# Designing a nanobody against tomato ribonuclease LX

The target is intracellular ribonuclease LX (RNALX) from Solanum lycopersicum: SQDFDFFYFVQQWPASYCDTRRSCCYPTTGKPDEDFSIHGLWPNYKDGKWPQNCDRESSLDESEFSDLISTMEKNWPSLACPSSDGLKFWSHEWLKHGTCSALNQHAYFQTALDFKTKSNLLQNLNNAGIKPRNGDYYGVESIKKAIEKGVGHTPFIECNVDSQGNHQLYQVYLCVDSSASKFIDCPIFPHGGKCGSKIEFPSFSTNDDHDEF

The starting nanobody, numbered sequentially like the target, is: DVQLVESGGGLVQPGGSLRLSCVASGFTFSSYAMGWVRQAPGKGLEWVSDISSGGSTGYADSVKGRFAISRDNAKNTLYLQMNRLKPEDTAVYYCAKGYDSSGWYYPDAFDIAGQGTQVTVSS

Structure prediction before any mutation:
Amino acid sequence: SQDFDFFYFVQQWPASYCDTRRSCCYPTTGKPDEDFSIHGLWPNYKDGKWPQNCDRESSLDESEFSDLISTMEKNWPSLACPSSDGLKFWSHEWLKHGTCSALNQHAYFQTALDFKTKSNLLQNLNNAGIKPRNGDYYGVESIKKAIEKGVGHTPFIECNVDSQGNHQLYQVYLCVDSSASKFIDCPIFPHGGKCGSKIEFPSFSTNDDHDEF
Amino acid sequence: DVQLVESGGGLVQPGGSLRLSCVASGFTFSSYAMGWVRQAPGKGLEWVSDISSGGSTGYADSVKGRFAISRDNAKNTLYLQMNRLKPEDTAVYYCAKGYDSSGWYYPDAFDIAGQGTQVTVSS
């Protein structure tokens, strides 16, 4: 069956993707904005199990979502090497997760774009004084509370480790109901406890006026 | 390309033991977390266990105390020792490669590349 209970909606912080020992490659459209970007919208079951690859024959068809491509390049960039456009990444997300969503390709991608806008993660963190800044540490609970204040639901925070061994904010998970209409409380949080009590939120640029770089 | 080849499954009576193996190629095995994921007939995928590149382990509550994950980086091989098997452990077991050196997160935390190995626990 392809019935599922909810979605994880997952966004990632590009600076934290790129500052690990593996590094990254910018898309052919250039360096991403200093903002959260979409990783994916993932059907899940309340018991902690999940579906995937629900229609192995449903190839990505660019004509189905051509009006969204420019917005997706900005909000759903690939940081994989070598540098490319986003089509391979979007194809992966569609085939693995989107085919299990009960949405067509256009609705699937549009819905994720809409939820990124609704979550407003960077602004919600900024409202609590939590800003991307190399060398500063923030409490993981403070990050959760800042997002919860803006979204109305407690997020799950995934950390990774930069090339110097520091734990940092990497991905934010929010839960969406099975009709893809609204954020909900997560029925279950993902496995993992990579975060310590305080973590970095690294900058993707320098703190100068412009620029550049 | 990443290749993961699972083996060691079979038919076993309740209370029995099996040891699963997964031979990996196409990537630097020692740099990545590895894990086991299973799928019972008609059910979704379920995380079973993972092991970081440094050897730190995690287990689902349903298998904790009965299963033991290990890795041999020199042989590019991941293992799952399964003891005191129950009928509810019946599933196809897949070896999974982690995204980085750390443990797992749902559901995009790992890539399944092999065909899996069938474990059937039946009297």

All structures here are computed, so every binding effect is a prediction rather than a measurement.

## 1. G103→Y and W104→N

Problem: In the binder's CDR3 loop, G103 has no stable partner and W104 grazes target H191 and G192. Could G103→Y with W104→N cost the binder some of its grip?

Solution: No, the predicted grip stays about as before, and we keep the starting design. Y103 rests against target N160 and V161, while N104 finds no partner. The binder shifts and its D108 loses a salt bridge to target K96, so gains and losses may cancel.

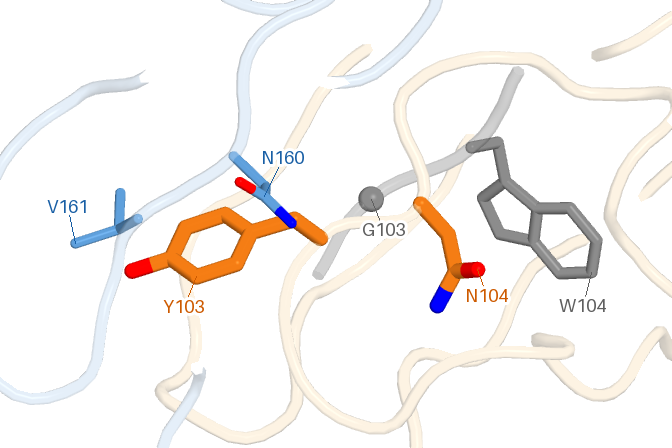
G103→Y and W104→N near target N160 and V161, with old side chains gray, new ones orange and target residues blue. Only one of the repeated predictions is pictured each time, with dashes for its possible hydrogen bonds; a bond that most other predictions lack is treated as absent in the text.

## 2. G98→E and S101→Y

Problem: Neither G98 nor S101 in CDR3 holds a lasting contact. Do G98→E and S101→Y make this binder stickier?

Solution: Yes, it is predicted to be stickier, and becomes the best design so far. In a shifted pose, E98 forms a salt bridge with target R22, and Y101 lies against target S78, A80 and F89. Either charge pairing or burial of the ring could be responsible.

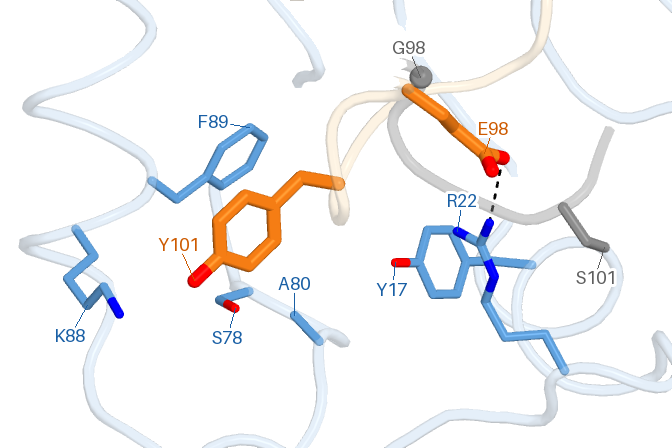
G98→E and S101→Y with target R22, S78, A80 and F89.

## 3. Y101→S and S102→T

Problem: Binder Y101 covers target S78, A80 and F89, while its neighbor S102 brushes target H39 and Y170. What is the expected outcome of Y101→S with S102→T?

Solution: Probably unchanged binding, so neither is adopted. S101 only skims target Y17, and T102 makes a backbone hydrogen bond with target Y170. Either that bond compensates for the lost ring, or the ring contributes little.

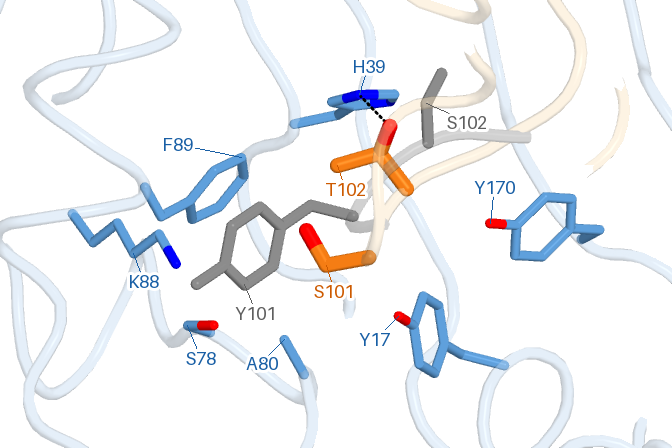
Y101→S and S102→T with target Y17, H39, F89 and Y170.

## 4. A33→Y and Y101→S

Problem: A33 in CDR1 has no regular partner, and binder Y101 still covers the patch around target F89. Would the A33→Y, Y101→S variant bind better or worse than the best design so far?

Solution: Neither; predicted binding is about the same, and we set the variant aside. Y33 does not engage the target, while S101 makes a backbone hydrogen bond with target R22. The ring at 101 again looks dispensable.

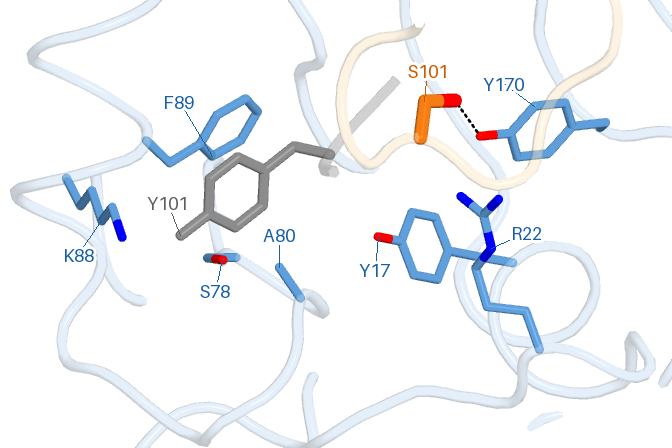
Y101→S with target R22, S78, A80 and F89.

## 5. Y99→F and Y101→S

Problem: In CDR3, Y99 leans on and hydrogen-bonds to H92 in a target helix, and Y101 meets target S78, A80 and F89. Is this binder improved by Y99→F with Y101→S?

Solution: It appears not; predicted binding worsens slightly, and both are dropped. F99 sits against target F89 and H92, and S101 against target R22. Phenylalanine lacks tyrosine's hydroxyl, so the lost hydrogen bond may explain the small cost, though this step does not isolate it.

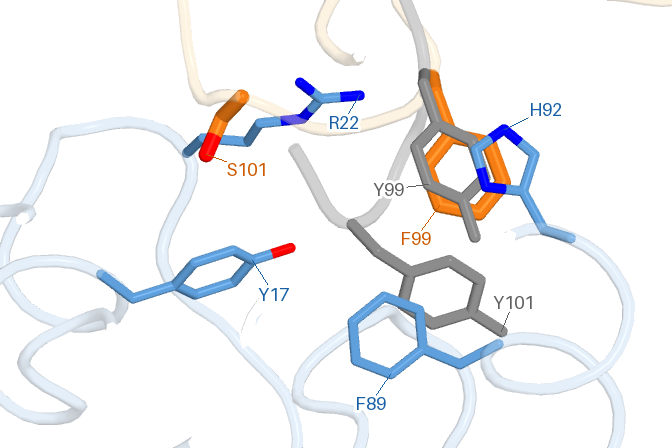
Y99→F and Y101→S with target R22, F89 and H92.

## 6. D50→Y and Y101→S

Problem: D50, at the edge of CDR2, has no stable target contact, while binder Y101 occupies the patch around target F89. Could D50→Y with Y101→S loosen the grip?

Solution: No, the predicted grip tightens, and both substitutions carry forward. S101 rests against target R22, but Y50 gains no partner. The contacts do not explain this improvement.

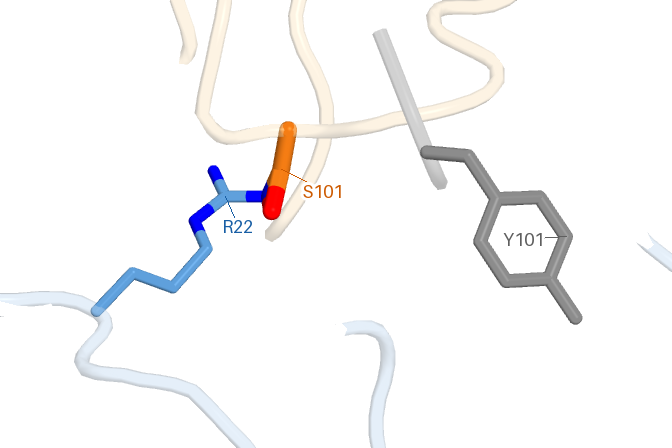
Y101→S beside target R22.

## 7. Y50→D and S53→E

Problem: Neither binder Y50 nor S53 in CDR2 engages the target. Do Y50→D and S53→E make the binder stickier?

Solution: No, it is modelled as about equally sticky, so Y50 and S53 stay. Neither acidic side chain finds a partner. Giving up Y50 at no evident cost cautions us against crediting it alone for step 6.

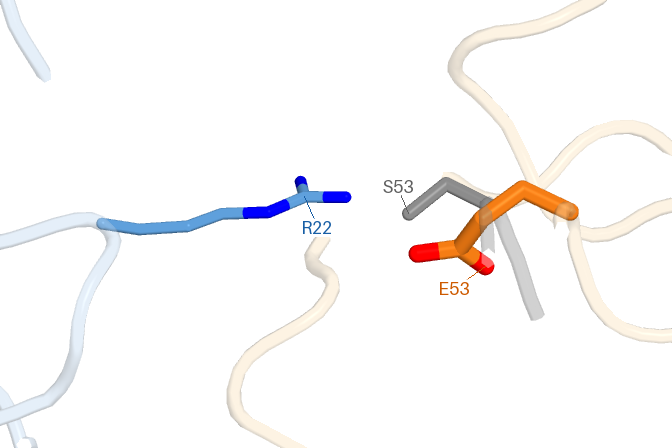
S53→E with target R22.

## 8. Y50→D and W104→Y

Problem: Binder W104 now hydrogen-bonds to the backbone of target C159 and lies against target G193, while binder Y50 has no partner. What should we expect from Y50→D with W104→Y?

Solution: Binding is expected to be essentially unchanged, and neither is kept. D50 makes no lasting contact. Y104 retains the packing with target G193 and makes a backbone hydrogen bond with target E158, suggesting that one aromatic ring can replace another here.

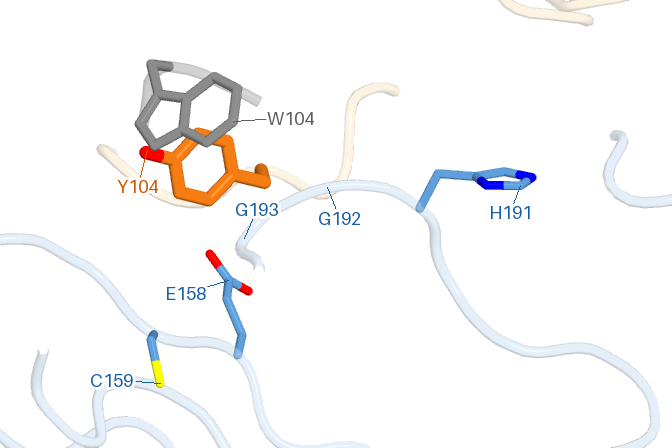
W104→Y with target E158, C159 and G193.

## 9. Y50→D and S52→Y

Problem: Like binder Y50, S52 in CDR2 lacks a consistent contact. Would the Y50→D, S52→Y variant bind better or worse than the best design so far?

Solution: Slightly worse, by prediction, so we discard it. Neither new residue engages the target, and the contacts leave the decline unexplained.

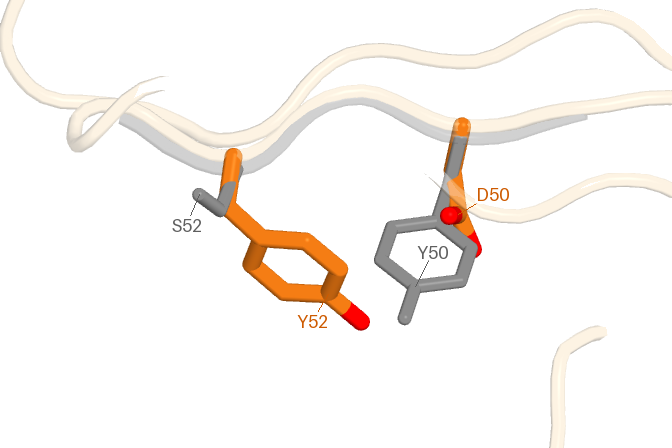
Y50→D and S52→Y, with no target residue near enough to draw.

## 10. Y50→D and A109→S

Problem: A109 in CDR3 just reaches target K96, and binder Y50 remains without a partner. Is this binder improved by Y50→D with A109→S?

Solution: It appears not; predicted binding hardly changes, and the best design so far stands. D50 stays unengaged and S109 only grazes target K96, so the added hydroxyl seems to have little to do.

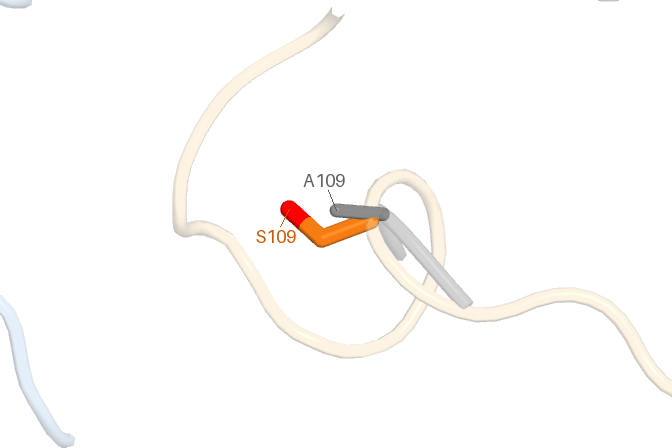
A109→S, with no target residue near enough to draw.

## 11. D100→Y

Problem: D100 in CDR3 makes only glancing contact with Y17 in a target helix. Could D100→Y cost the binder some grip?

Solution: No, the computed grip stays about as before, and D100 remains. Y100 nestles against target Y17, H39 and F89, and binder W104 gains contacts, but binder D108 loses a backbone hydrogen bond with target K96. That trade may explain why more packing brings no clear benefit.

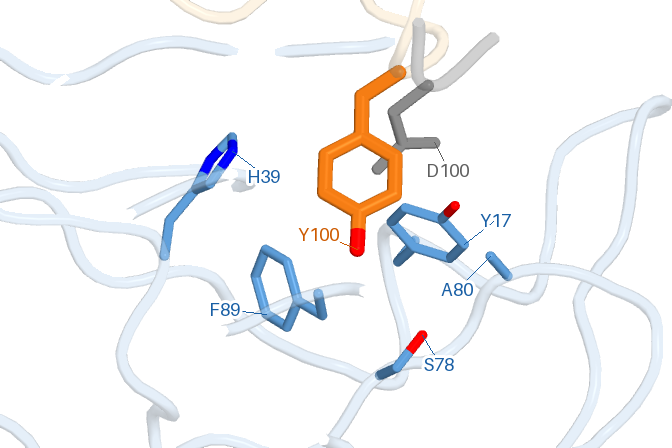
D100→Y with target Y17, H39 and F89.

## 12. D100→Y, S101→D and Y106→T

Problem: In CDR3, D100 brushes target Y17, S101 rests on target R22, and Y106 lies against target W42 and Y173. Do D100→Y, S101→D and Y106→T make the binder stickier?

Solution: Yes, it is predicted to be far stickier, and all three carry forward. Y100 fits among target Q12, Y17, H39 and F89 and hydrogen-bonds to that glutamine. D101 makes a backbone hydrogen bond with target Y170, and T106 keeps contact with target Y173.

Elsewhere in the binder, G103 gains a backbone hydrogen bond with target E158, P107 meets target W42, and D108 trades its backbone bond with target K96 for a salt bridge. Since D100→Y alone changes little, the gain appears to need one or both companions. Perhaps the smaller threonine lets the loop settle against the target's strands.

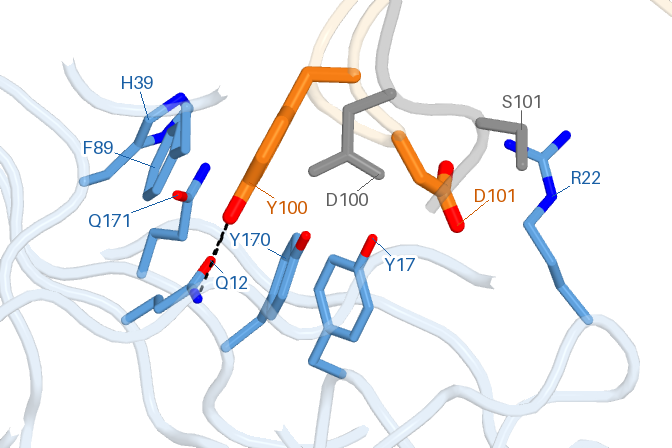
D100→Y and S101→D with target Q12, Y17, H39, F89 and Y170.

## 13. E98→G and Y99→Q

Problem: Binder E98 forms a salt bridge with R22 in a target loop, and binder Y99 leans on target H92. What is the expected outcome of E98→G with Y99→Q?

Solution: Diminished binding is expected, so both are rejected. Neither new residue holds a contact, the pose moves, and binder Y100 loses its bond to target Q12 and its packing with target Y17. Binder Y32 picks up a hydrogen bond to target R22, apparently without making up the loss. The missing charge, the missing ring or glycine's flexibility could each contribute.

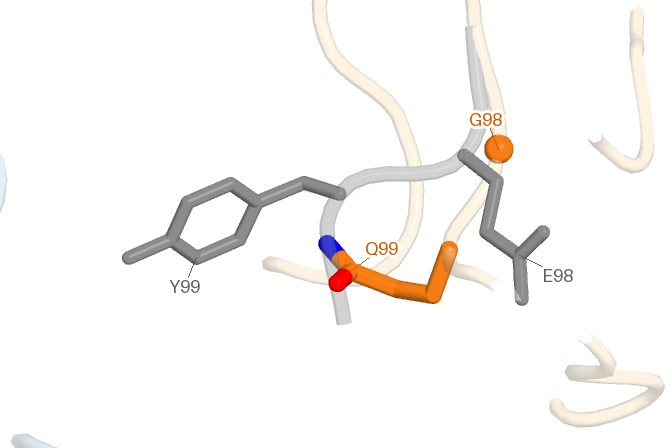
E98→G and Y99→Q, with no target residue near enough to draw.

## 14. Y100→T

Problem: Binder Y100 hydrogen-bonds to target Q12 and also contacts target Y17, H39 and F89. Would the Y100→T variant bind better or worse than the best design so far?

Solution: Worse, according to the prediction, so Y100 stays. T100 merely skims target R22, H39 and Y170. Although new hydrogen bonds appear elsewhere, binder D101 and G103 lose their backbone bonds with target Y170 and E158. Threonine is probably too small to fill the site and brace the neighboring loop.

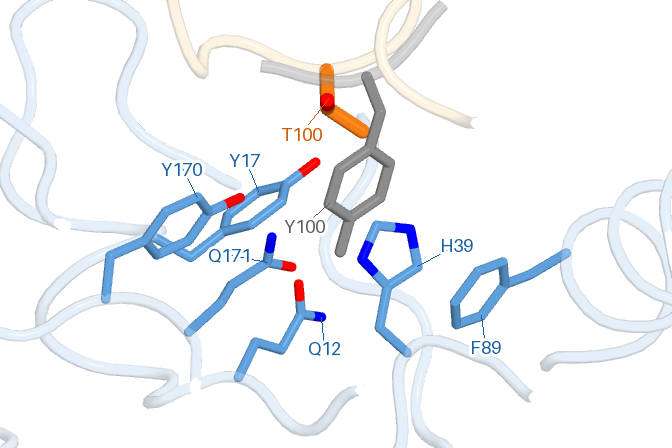
Y100→T with target Q12, Y17, H39 and F89.

## What this target wants

The best design overall comes from step 12 and is predicted to bind far better than the start. It carries D50→Y, G98→E, D100→Y, S101→D and Y106→T: DVQLVESGGGLVQPGGSLRLSCVASGFTFSSYAMGWVRQAPGKGLEWVSYISSGGSTGYADSVKGRFAISRDNAKNTLYLQMNRLKPEDTAVYYCAKEYYDSGWYTPDAFDIAGQGTQVTVSS

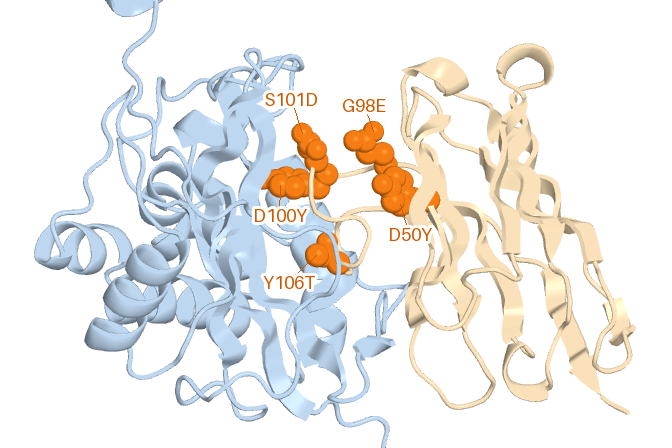
The final complex, with the target pale blue, the binder pale orange and the side chains that differ from the start as orange spheres.

The predictions favor an interface carried mainly by CDR3, with an acid at 98 facing target R22, tyrosine at 99 against target H92, and tyrosine at 100 among target Q12, Y17, H39 and F89. Position 100 has the most direct evidence, though its benefit shows only alongside aspartate at 101 and threonine at 106.

Other modelled contacts go untested. Framework L45 and W47, with CDR3 P107, offer nonpolar surfaces to target W50. Binder Y105 covers the target loop from P190 to G192, and the binder's acidic D108 and D111 pair with target K96.

The predictions argue against shrinking binder Y100 to threonine or removing E98 and Y99 together. They show little need for a ring at 101, and no gain from the variants changing 33, 52, 53 or 109. Above all, they favor judging CDR3 substitutions in combination, because the value of a side chain can depend on its neighbors.